The target is an AraC effector-binding domain-containing protein from Rothia, possibly a single domain of it: MSESEEIARIEHQPALVVAGLRETVDSAAGTSELWKKVVDSIKLAGASPEHAQQIAIVFGANAENKFDFMAGVVVDSRESAEKLSLNAAEVPAGEYAIVDVAGPAPLAAATGMDYLLGTFLPQRGLRAAGPTLEVFGPGNTNAEDYMMQVWIPVRSL

The starting binder is a nanobody, numbered sequentially along its chain: QVQLVESGGGLVQAGGSLRLSCAASGFTLSGKHLYWYRQAPGKEREWVAAIVGKRGVTRYADSVKGRFTISRDNAKNTVYLQMNSLKPEDTAVYYCNVLDEGLDDIAPDYWGQGTQVTVSA

Backbone model:
Amino acid sequence: MSESEEIARIEHQPALVVAGLRETVDSAAGTSELWKKVVDSIKLAGASPEHAQQIAIVFGANAENKFDFMAGVVVDSRESAEKLSLNAAEVPAGEYAIVDVAGPAPLAAATGMDYLLGTFLPQRGLRAAGPTLEVFGPGNTNAEDYMMQVWIPVRSL
Amino acid sequence: QVQLVESGGGLVQAGGSLRLSCAASGFTLSGKHLYWYRQAPGKEREWVAAIVGKRGVTRYADSVKGRFTISRDNAKNTVYLQMNSLKPEDTAVYYCNVLDEGLDDIAPDYWGQGTQVTVSA
Repeated sequence: MSESEEIARIEHQPALVVAGLRETVDSAAGTSELWKKVVDSIKLAGASPEHAQQIAIVFGANAENKFDFMAGVVVDSRESAEKLSLNAAEVPAGEYAIVDVAGPAPLAAATGMDYLLGTFLPQRGLRAAGPTLEVFGPGNTNAEDYMMQVWIPVRSL
Repeated sequence: QVQLVESGGGLVQAGGSLRLSCAASGFTLSGKHLYWYRQAPGKEREWVAAIVGKRGVTRYADSVKGRFTISRDNAKNTVYLQMNSLKPEDTAVYYCNVLDEGLDDIAPDYWGQGTQVTVSA
């Protein structure tokens, strides 16, 4: 808790292109299936998914308590996404609240998101300006010492 | 037509308690990010408490920790602020706020009109 507050910060980030797939999901099982589809597309195109920066984009819940989720990898262009048989999403350049989190990825990501939205942003008079990014680190996402980041674009209150 | 309506404000002596309510209509509070803010005369609006997402994680400003409790009742589509051990410094208009991230890239933001809390010495 306190340690996350010490490592959370506001940083300017350049624009990114994410190649992936976006689906409406209602559970962790749905997100796992979507990741499998993305990884399979990368492999079928002859590329190595373990060498790519993995990012998820988490959109807000709808009226049925489902949410849109995009699983993807950072690529250098929209054309690169097409070569992978994936869709391109543009993540704008701008100011992001960023926190480093540890633990198994689903819980670690949720913990980071809860901290940014519940404490870090409101203490600073800031609001989320778009969907949350889950920026995955290397290694076993089920490990207790797994490290990743959560990013939220920000605007003034 | 989204609407947030705060109620439960009033005049109370220092040391007393009040319970604020914020009833939502036109959308569902479940899964959303719910906040209380307050604004005293001549001051900027300040954050008081949050209850975040479906898991309902609660957070509080340092000035109210241990005295205030935020909660929600999804069945009544209502968020609450229980305020105990009130001090004259807690005098303000209290605002309910809901951040709804939505399905679009824009994060819409909803505010109530506020309810006055006055704490006398």

All structures and binding effects here are computed predictions, not measurements.

Does L103R gain or lose affinity compared with the starting design? It is predicted to gain, and becomes the reference for what follows. The binder's Leu103, in CDR3, lies against target Asn62 and Asp68. Arginine instead forms a salt bridge with Asp68, which probably outweighs the cost of sitting near the target's positively charged Arg22.

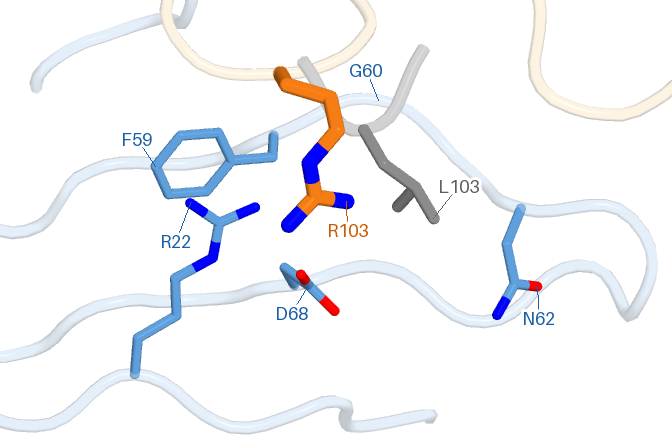
L103R beside target Arg22, Asn62 and Asp68, with the old side chain gray, the new one orange and target residues blue. The close-ups each come from a single predicted structure, whose polar contacts are dashed; the text follows the consensus of the predictions, so the two can differ.

Does V52L+K54L+E101M weaken binding? No, predicted binding strengthens, and this design becomes the reference. In CDR2, Val52 touches target Leu117, whereas leucine also reaches Asp114 and Gly118. Leu54 rests on target Ala61 and Asn65, where lysine makes little contact. In CDR3, Met101 trades glutamate's hydrogen bond with target Thr132 for packing against Gly60, Ala128 and Pro131. Broader nonpolar contact may explain the gain, though no single mutation can take the credit.

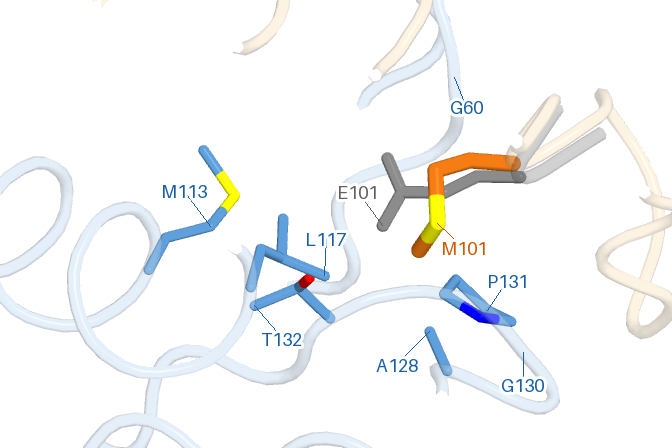
E101M among target Gly60, Ala128, Pro131 and Thr132.

Does S30L+D104Q+I106F make the complex less stable? Yes, far less in the prediction, which finds no reliable binding arrangement. In the reference, Ser30 in CDR1 has no steady target contact, and Asp104 and Ile106 in CDR3 only graze the surface. These contacts do not explain the loss.

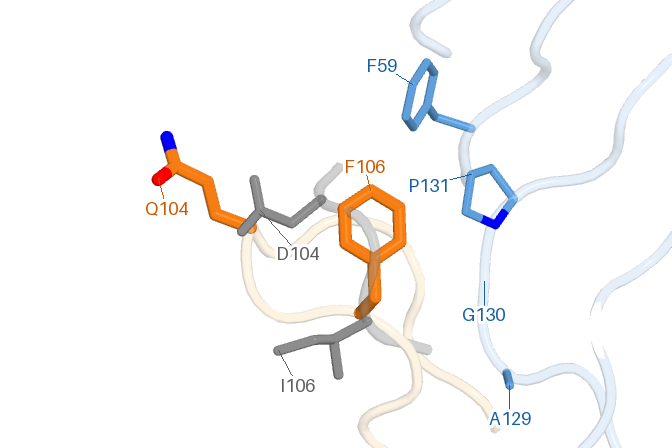
I106F and D104Q, laid onto the reference pose, near target Phe59, Ala129 and Pro131.

After G31P, does binding go down? No, it is predicted to stay level, and the reference is kept. Gly31 in CDR1 brushes target Ala61, while proline's ring settles against both Ala61 and Asn62. The added contact with this target loop brings no clear benefit by itself.

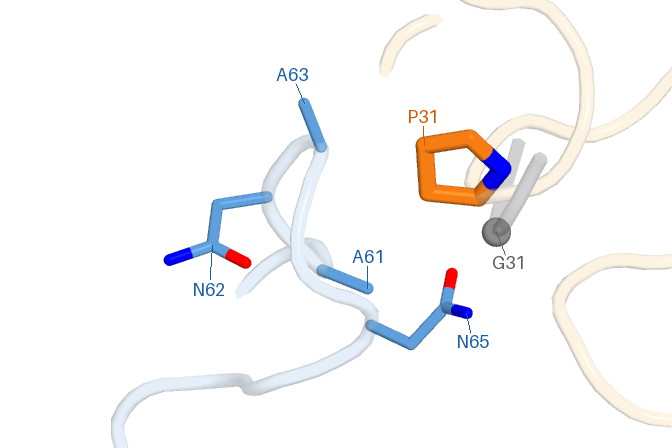
G31P beside target Ala61 and Asn62.

Would Y35F+D104I+D109E raise or lower binding? It is expected to lower it sharply, leaving no dependable model of the complex. The binder's Tyr35 hydrogen-bonds to the backbone of target Leu117 and leans on Pro122, and phenylalanine lacks the hydroxyl for that bond. Glutamate lengthens the binder's Asp109, which forms salt bridges with target Arg127 and Arg155, while Asp104 has little contact to lose. The mutations' separate effects are unknown.

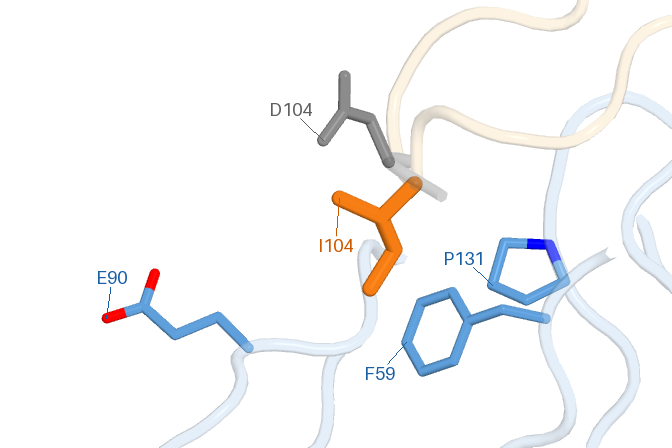
D104I, laid onto the reference pose, near target Phe59 and Pro131.

What is the likely effect of L52W+R59Q+R103K? A large predicted loss, with no trustworthy placement of the binder. Tryptophan may be too bulky where Leu52 fits against the target helix around Gly118, which the binder's Arg59 also touches. Lys103 keeps the positive charge but may not reach target Asp68 as arginine does. Any of the three could contribute.

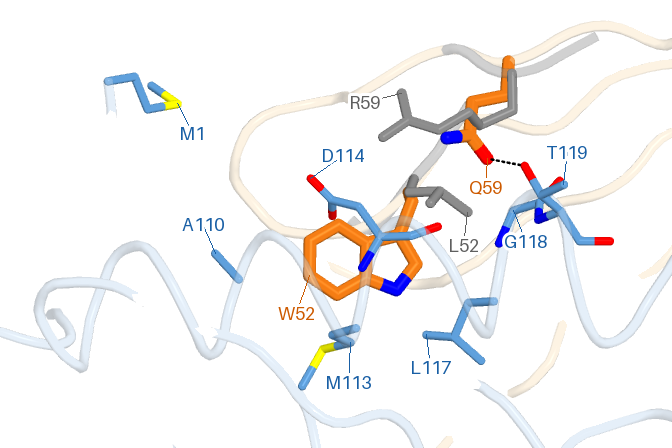
L52W and R59Q along target Asp114, Leu117, Gly118 and Thr119.

Does V57F gain or lose affinity against the reference? It is predicted to lose a great deal. Valine and phenylalanine at this CDR2 position both rest on target Asp114, so the contacts alone do not explain it. A large aromatic ring may fit poorly beside that charged side chain.

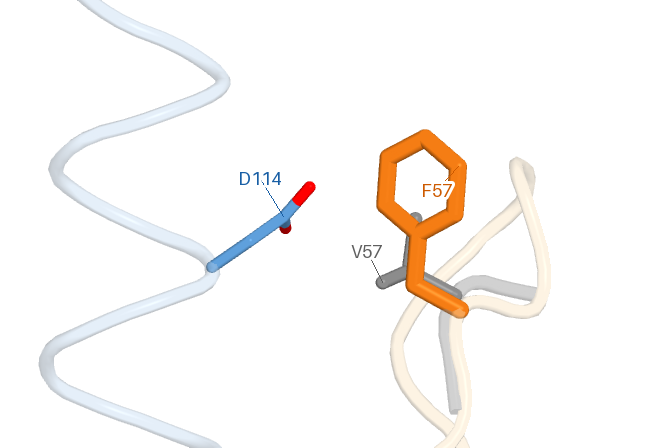
V57F next to target Asp114.

Does Y35D+L99V+G102A weaken binding? Yes, severely in the prediction, and no convincing complex emerges. Aspartate removes the Tyr35 ring and is probably too short to reach the backbone of target Leu117. In CDR3, Leu99 makes only glancing contact, but Gly102 shares a backbone hydrogen bond with target Gly60, a close approach that alanine might disturb.

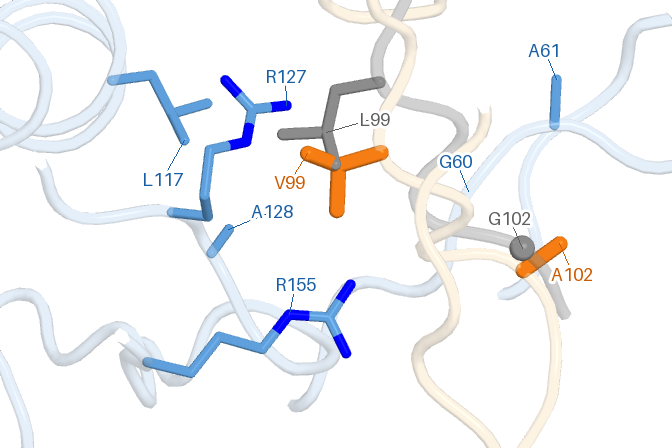
G102A and L99V near target Gly60, Arg127 and Ala128.

Does Y35A make the association less stable? Yes, it is predicted to be much less stable, and the binder cannot be placed with confidence. Alanine can supply neither the hydrogen bond to target Leu117 nor the ring against Pro122. Since this mutation stands alone, it suggests that Tyr35 anchors the interface.

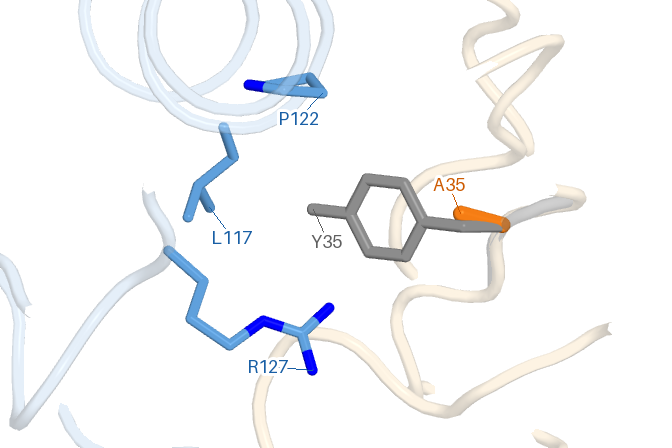
Y35A, laid onto the reference pose, facing target Leu117 and Pro122.

With L52V+R103T+D109Q, does binding go down? Yes, predicted binding falls. Val52 keeps only target Leu117 from leucine's wider patch. Thr103 retains a backbone hydrogen bond to target Arg22 but loses the Asp68 salt bridge. Neutral Gln109 still touches target Arg127, without aspartate's bridges to it and Arg155. Lost charge pairing and reduced packing plausibly add up.

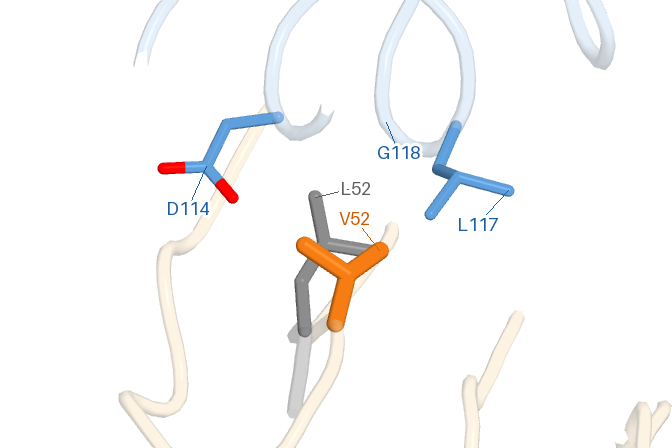
L52V beside target Asp114, Leu117 and Gly118.

Should G31P+L34T+A107V raise or lower binding? It is predicted to raise it, and this design becomes the reference. Where Gly31 only skims target Ala61, Pro31 covers Ala61, Asn62 and Ala63, and the binder's Thr28 now meets Ala63 too. Position 34 has no steady target contact before or after, and Val107 in CDR3 loses alanine's backbone hydrogen bond to target Arg155. As G31P alone is neutral, one or both companions presumably help, perhaps by adjusting how the loops sit.

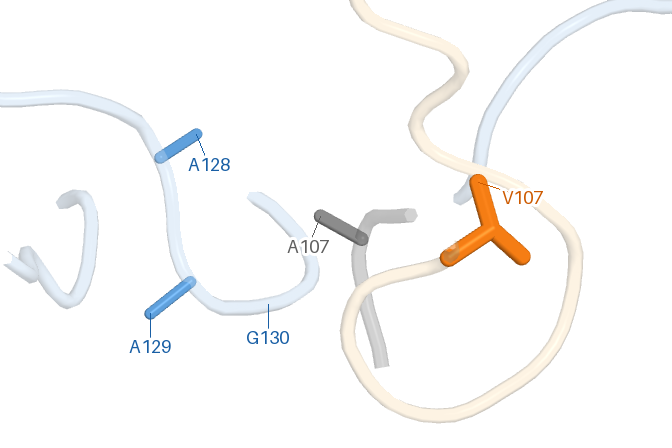
A107V near target Ala128, Ala129 and Gly130.

What is R55K+G102H+R103M likely to do? It causes a large loss in computed binding. Lys55 in CDR2 fails to keep arginine's salt bridge with target Asp114, despite having the same charge. His102 loses glycine's backbone bond to target Gly60, and Met103 loses arginine's links to Asp68 and Arg22. Giving up these polar contacts together probably accounts for the drop.

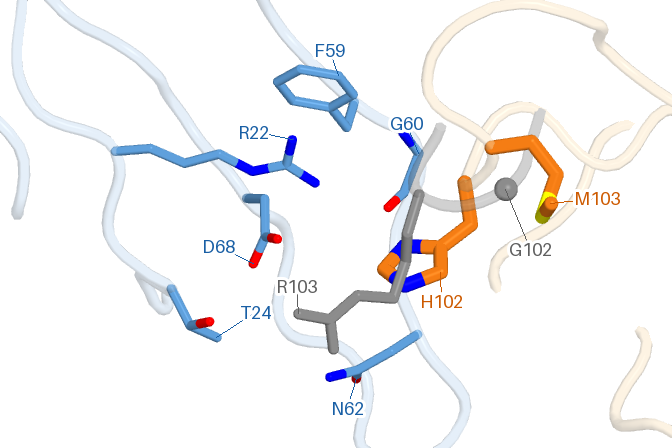
R103M and G102H near target Arg22, Gly60 and Asp68.

Does D104T gain or lose affinity? Neither, as predicted affinity is about the same, and the reference stays. Aspartate and threonine both only brush target Phe59 and Pro131, so the negative charge at this CDR3 position seems dispensable.

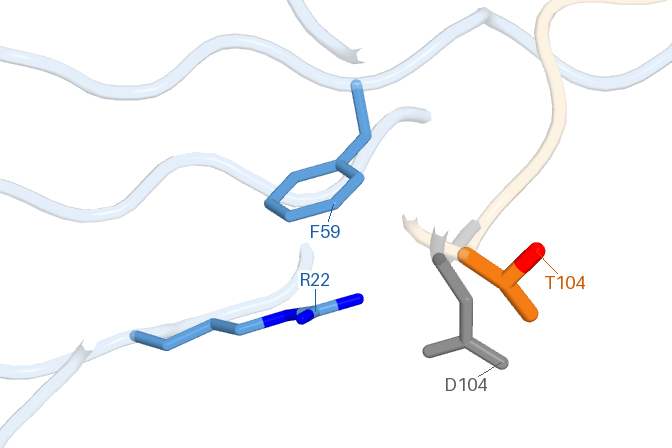
D104T near target Arg22 and Phe59.

Does Y35K weaken binding? Yes, greatly according to the prediction, which yields no credible complex. Lysine is long and can donate hydrogen bonds, but it has no ring to lay against target Pro122 and brings a charge next to Leu117. As with alanine, losing tyrosine's combination of ring and hydroxyl is the likely problem.

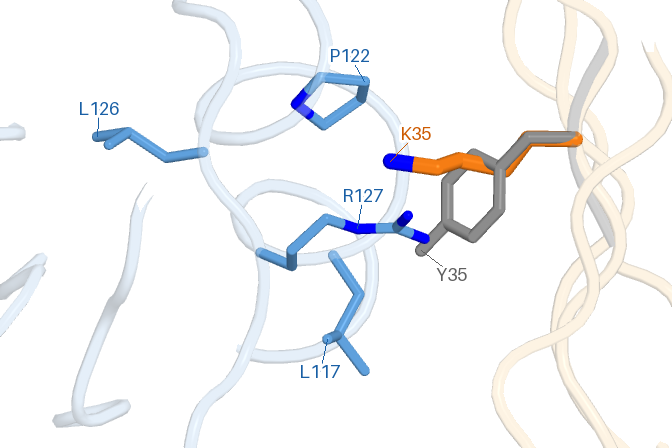
Y35K, laid onto the reference pose, near target Leu117, Pro122 and Arg127.

Does L54I make the complex less stable? No, modelled stability is about the same, and the mutation is not carried forward. Leucine and isoleucine both lie against target Asn65, so this spot appears to accept either branching pattern.

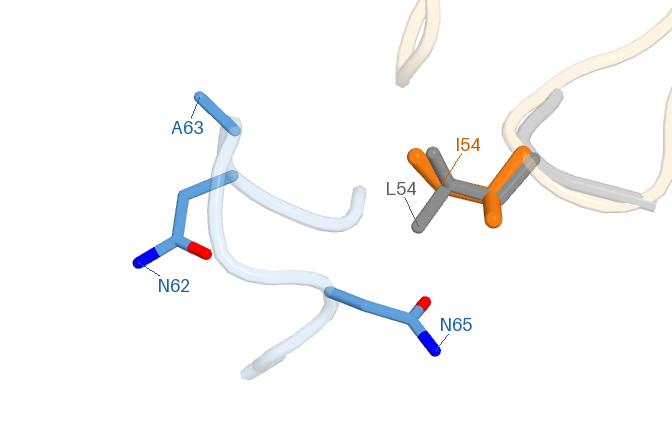
L54I beside target Asn62, Ala63 and Asn65.

After L52K+L54N+N97L, does binding drop? Yes, predicted binding drops steeply, and the binder's position becomes uncertain. Lys52 puts a charge where leucine packs against target Leu117, and Asn54 replaces the nonpolar contact with target Asn65. Leucine also cannot make the hydrogen bond from Asn97, in CDR3, to target Arg127. Each is a plausible cost, but none is isolated.

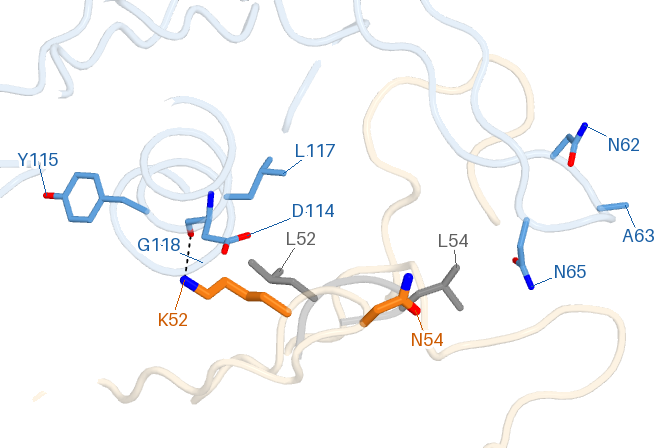
L52K and L54N near target Asn65, Asp114, Leu117 and Gly118.

Would N97Q+L99Y+I106D raise or lower binding? It is expected to lower it, so the reference stands. Gln97 loses asparagine's hydrogen bond to target Arg127, and the binder's Trp111 and Thr28 lose their contacts with target Leu157 and Ala63. Yet Tyr99 improves on leucine's light touch, packing against target Arg127 and Ala128 and hydrogen-bonding to the latter's backbone. Asp106 forms salt bridges with target Arg127 and Arg155, where isoleucine has no steady contact. New bonds evidently do not guarantee a better design, perhaps because they disturb the existing fit.

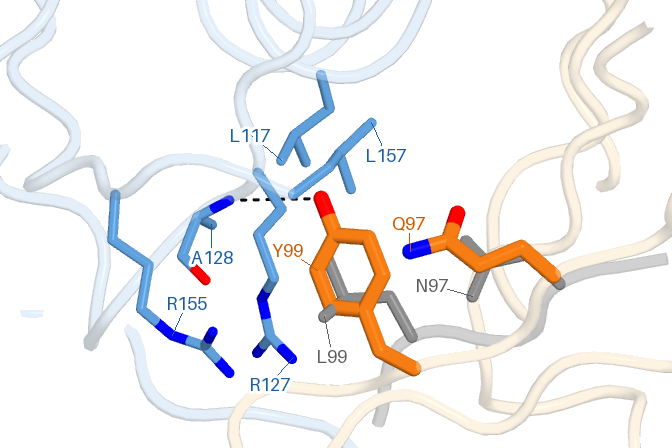
L99Y and N97Q near target Arg127, Ala128 and Leu157.

The best design overall carries G31P+L34T+V52L+K54L+E101M+L103R+A107V. It is predicted to bind far better than the starting nanobody, with a confidently modelled interface: QVQLVESGGGLVQAGGSLRLSCAASGFTLSPKHTYWYRQAPGKEREWVAAILGLRGVTRYADSVKGRFTISRDNAKNTVYLQMNSLKPEDTAVYYCNVLDMGRDDIVPDYWGQGTQVTVSA

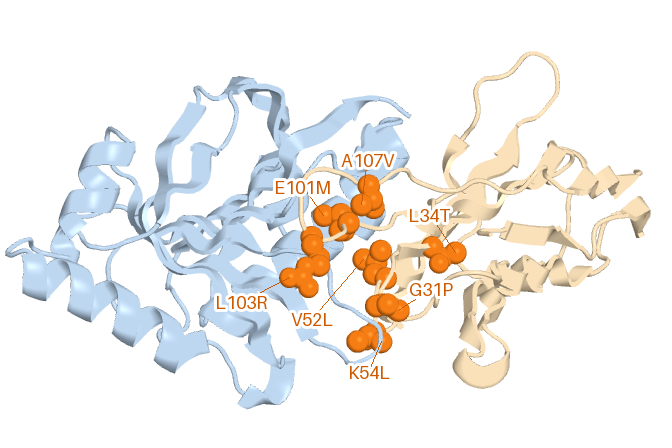
The final complex, with the target pale blue, the binder pale orange and side chains that differ from the start as orange spheres.

Against the target helix spanning Asp114 to Gln123, the predictions favor tyrosine at binder position 35, with its hydroxyl on the Leu117 backbone and its ring on Pro122. His33 and the framework's Trp47 pack alongside it, with medium-sized leucine at 52 and compact valine at 57. They also favor matched charges: binder Arg55 with target Asp114, binder Arg103 with target Asp68, and binder Asp109 with target Arg127 and Arg155, supported by the hydrogen bond from binder Asn97 to Arg127.

Along the target loop from Gly60 to Asn65, the favored binder has glycine at 102 for backbone pairing, proline at 31 together with Thr34 and Val107, and leucine or isoleucine at 54. Its Met101 supplies nonpolar contact with target Ala128, while position 104 accepts aspartate or threonine.

The clearest changes to avoid, by these predictions, are replacing the binder's Tyr35 and putting phenylalanine at 57. Evidence from combined mutations also argues against bulk or charge at 52, against enlarging Gly102 or Asn97, and against disturbing the salt bridges, even with a residue of the same charge.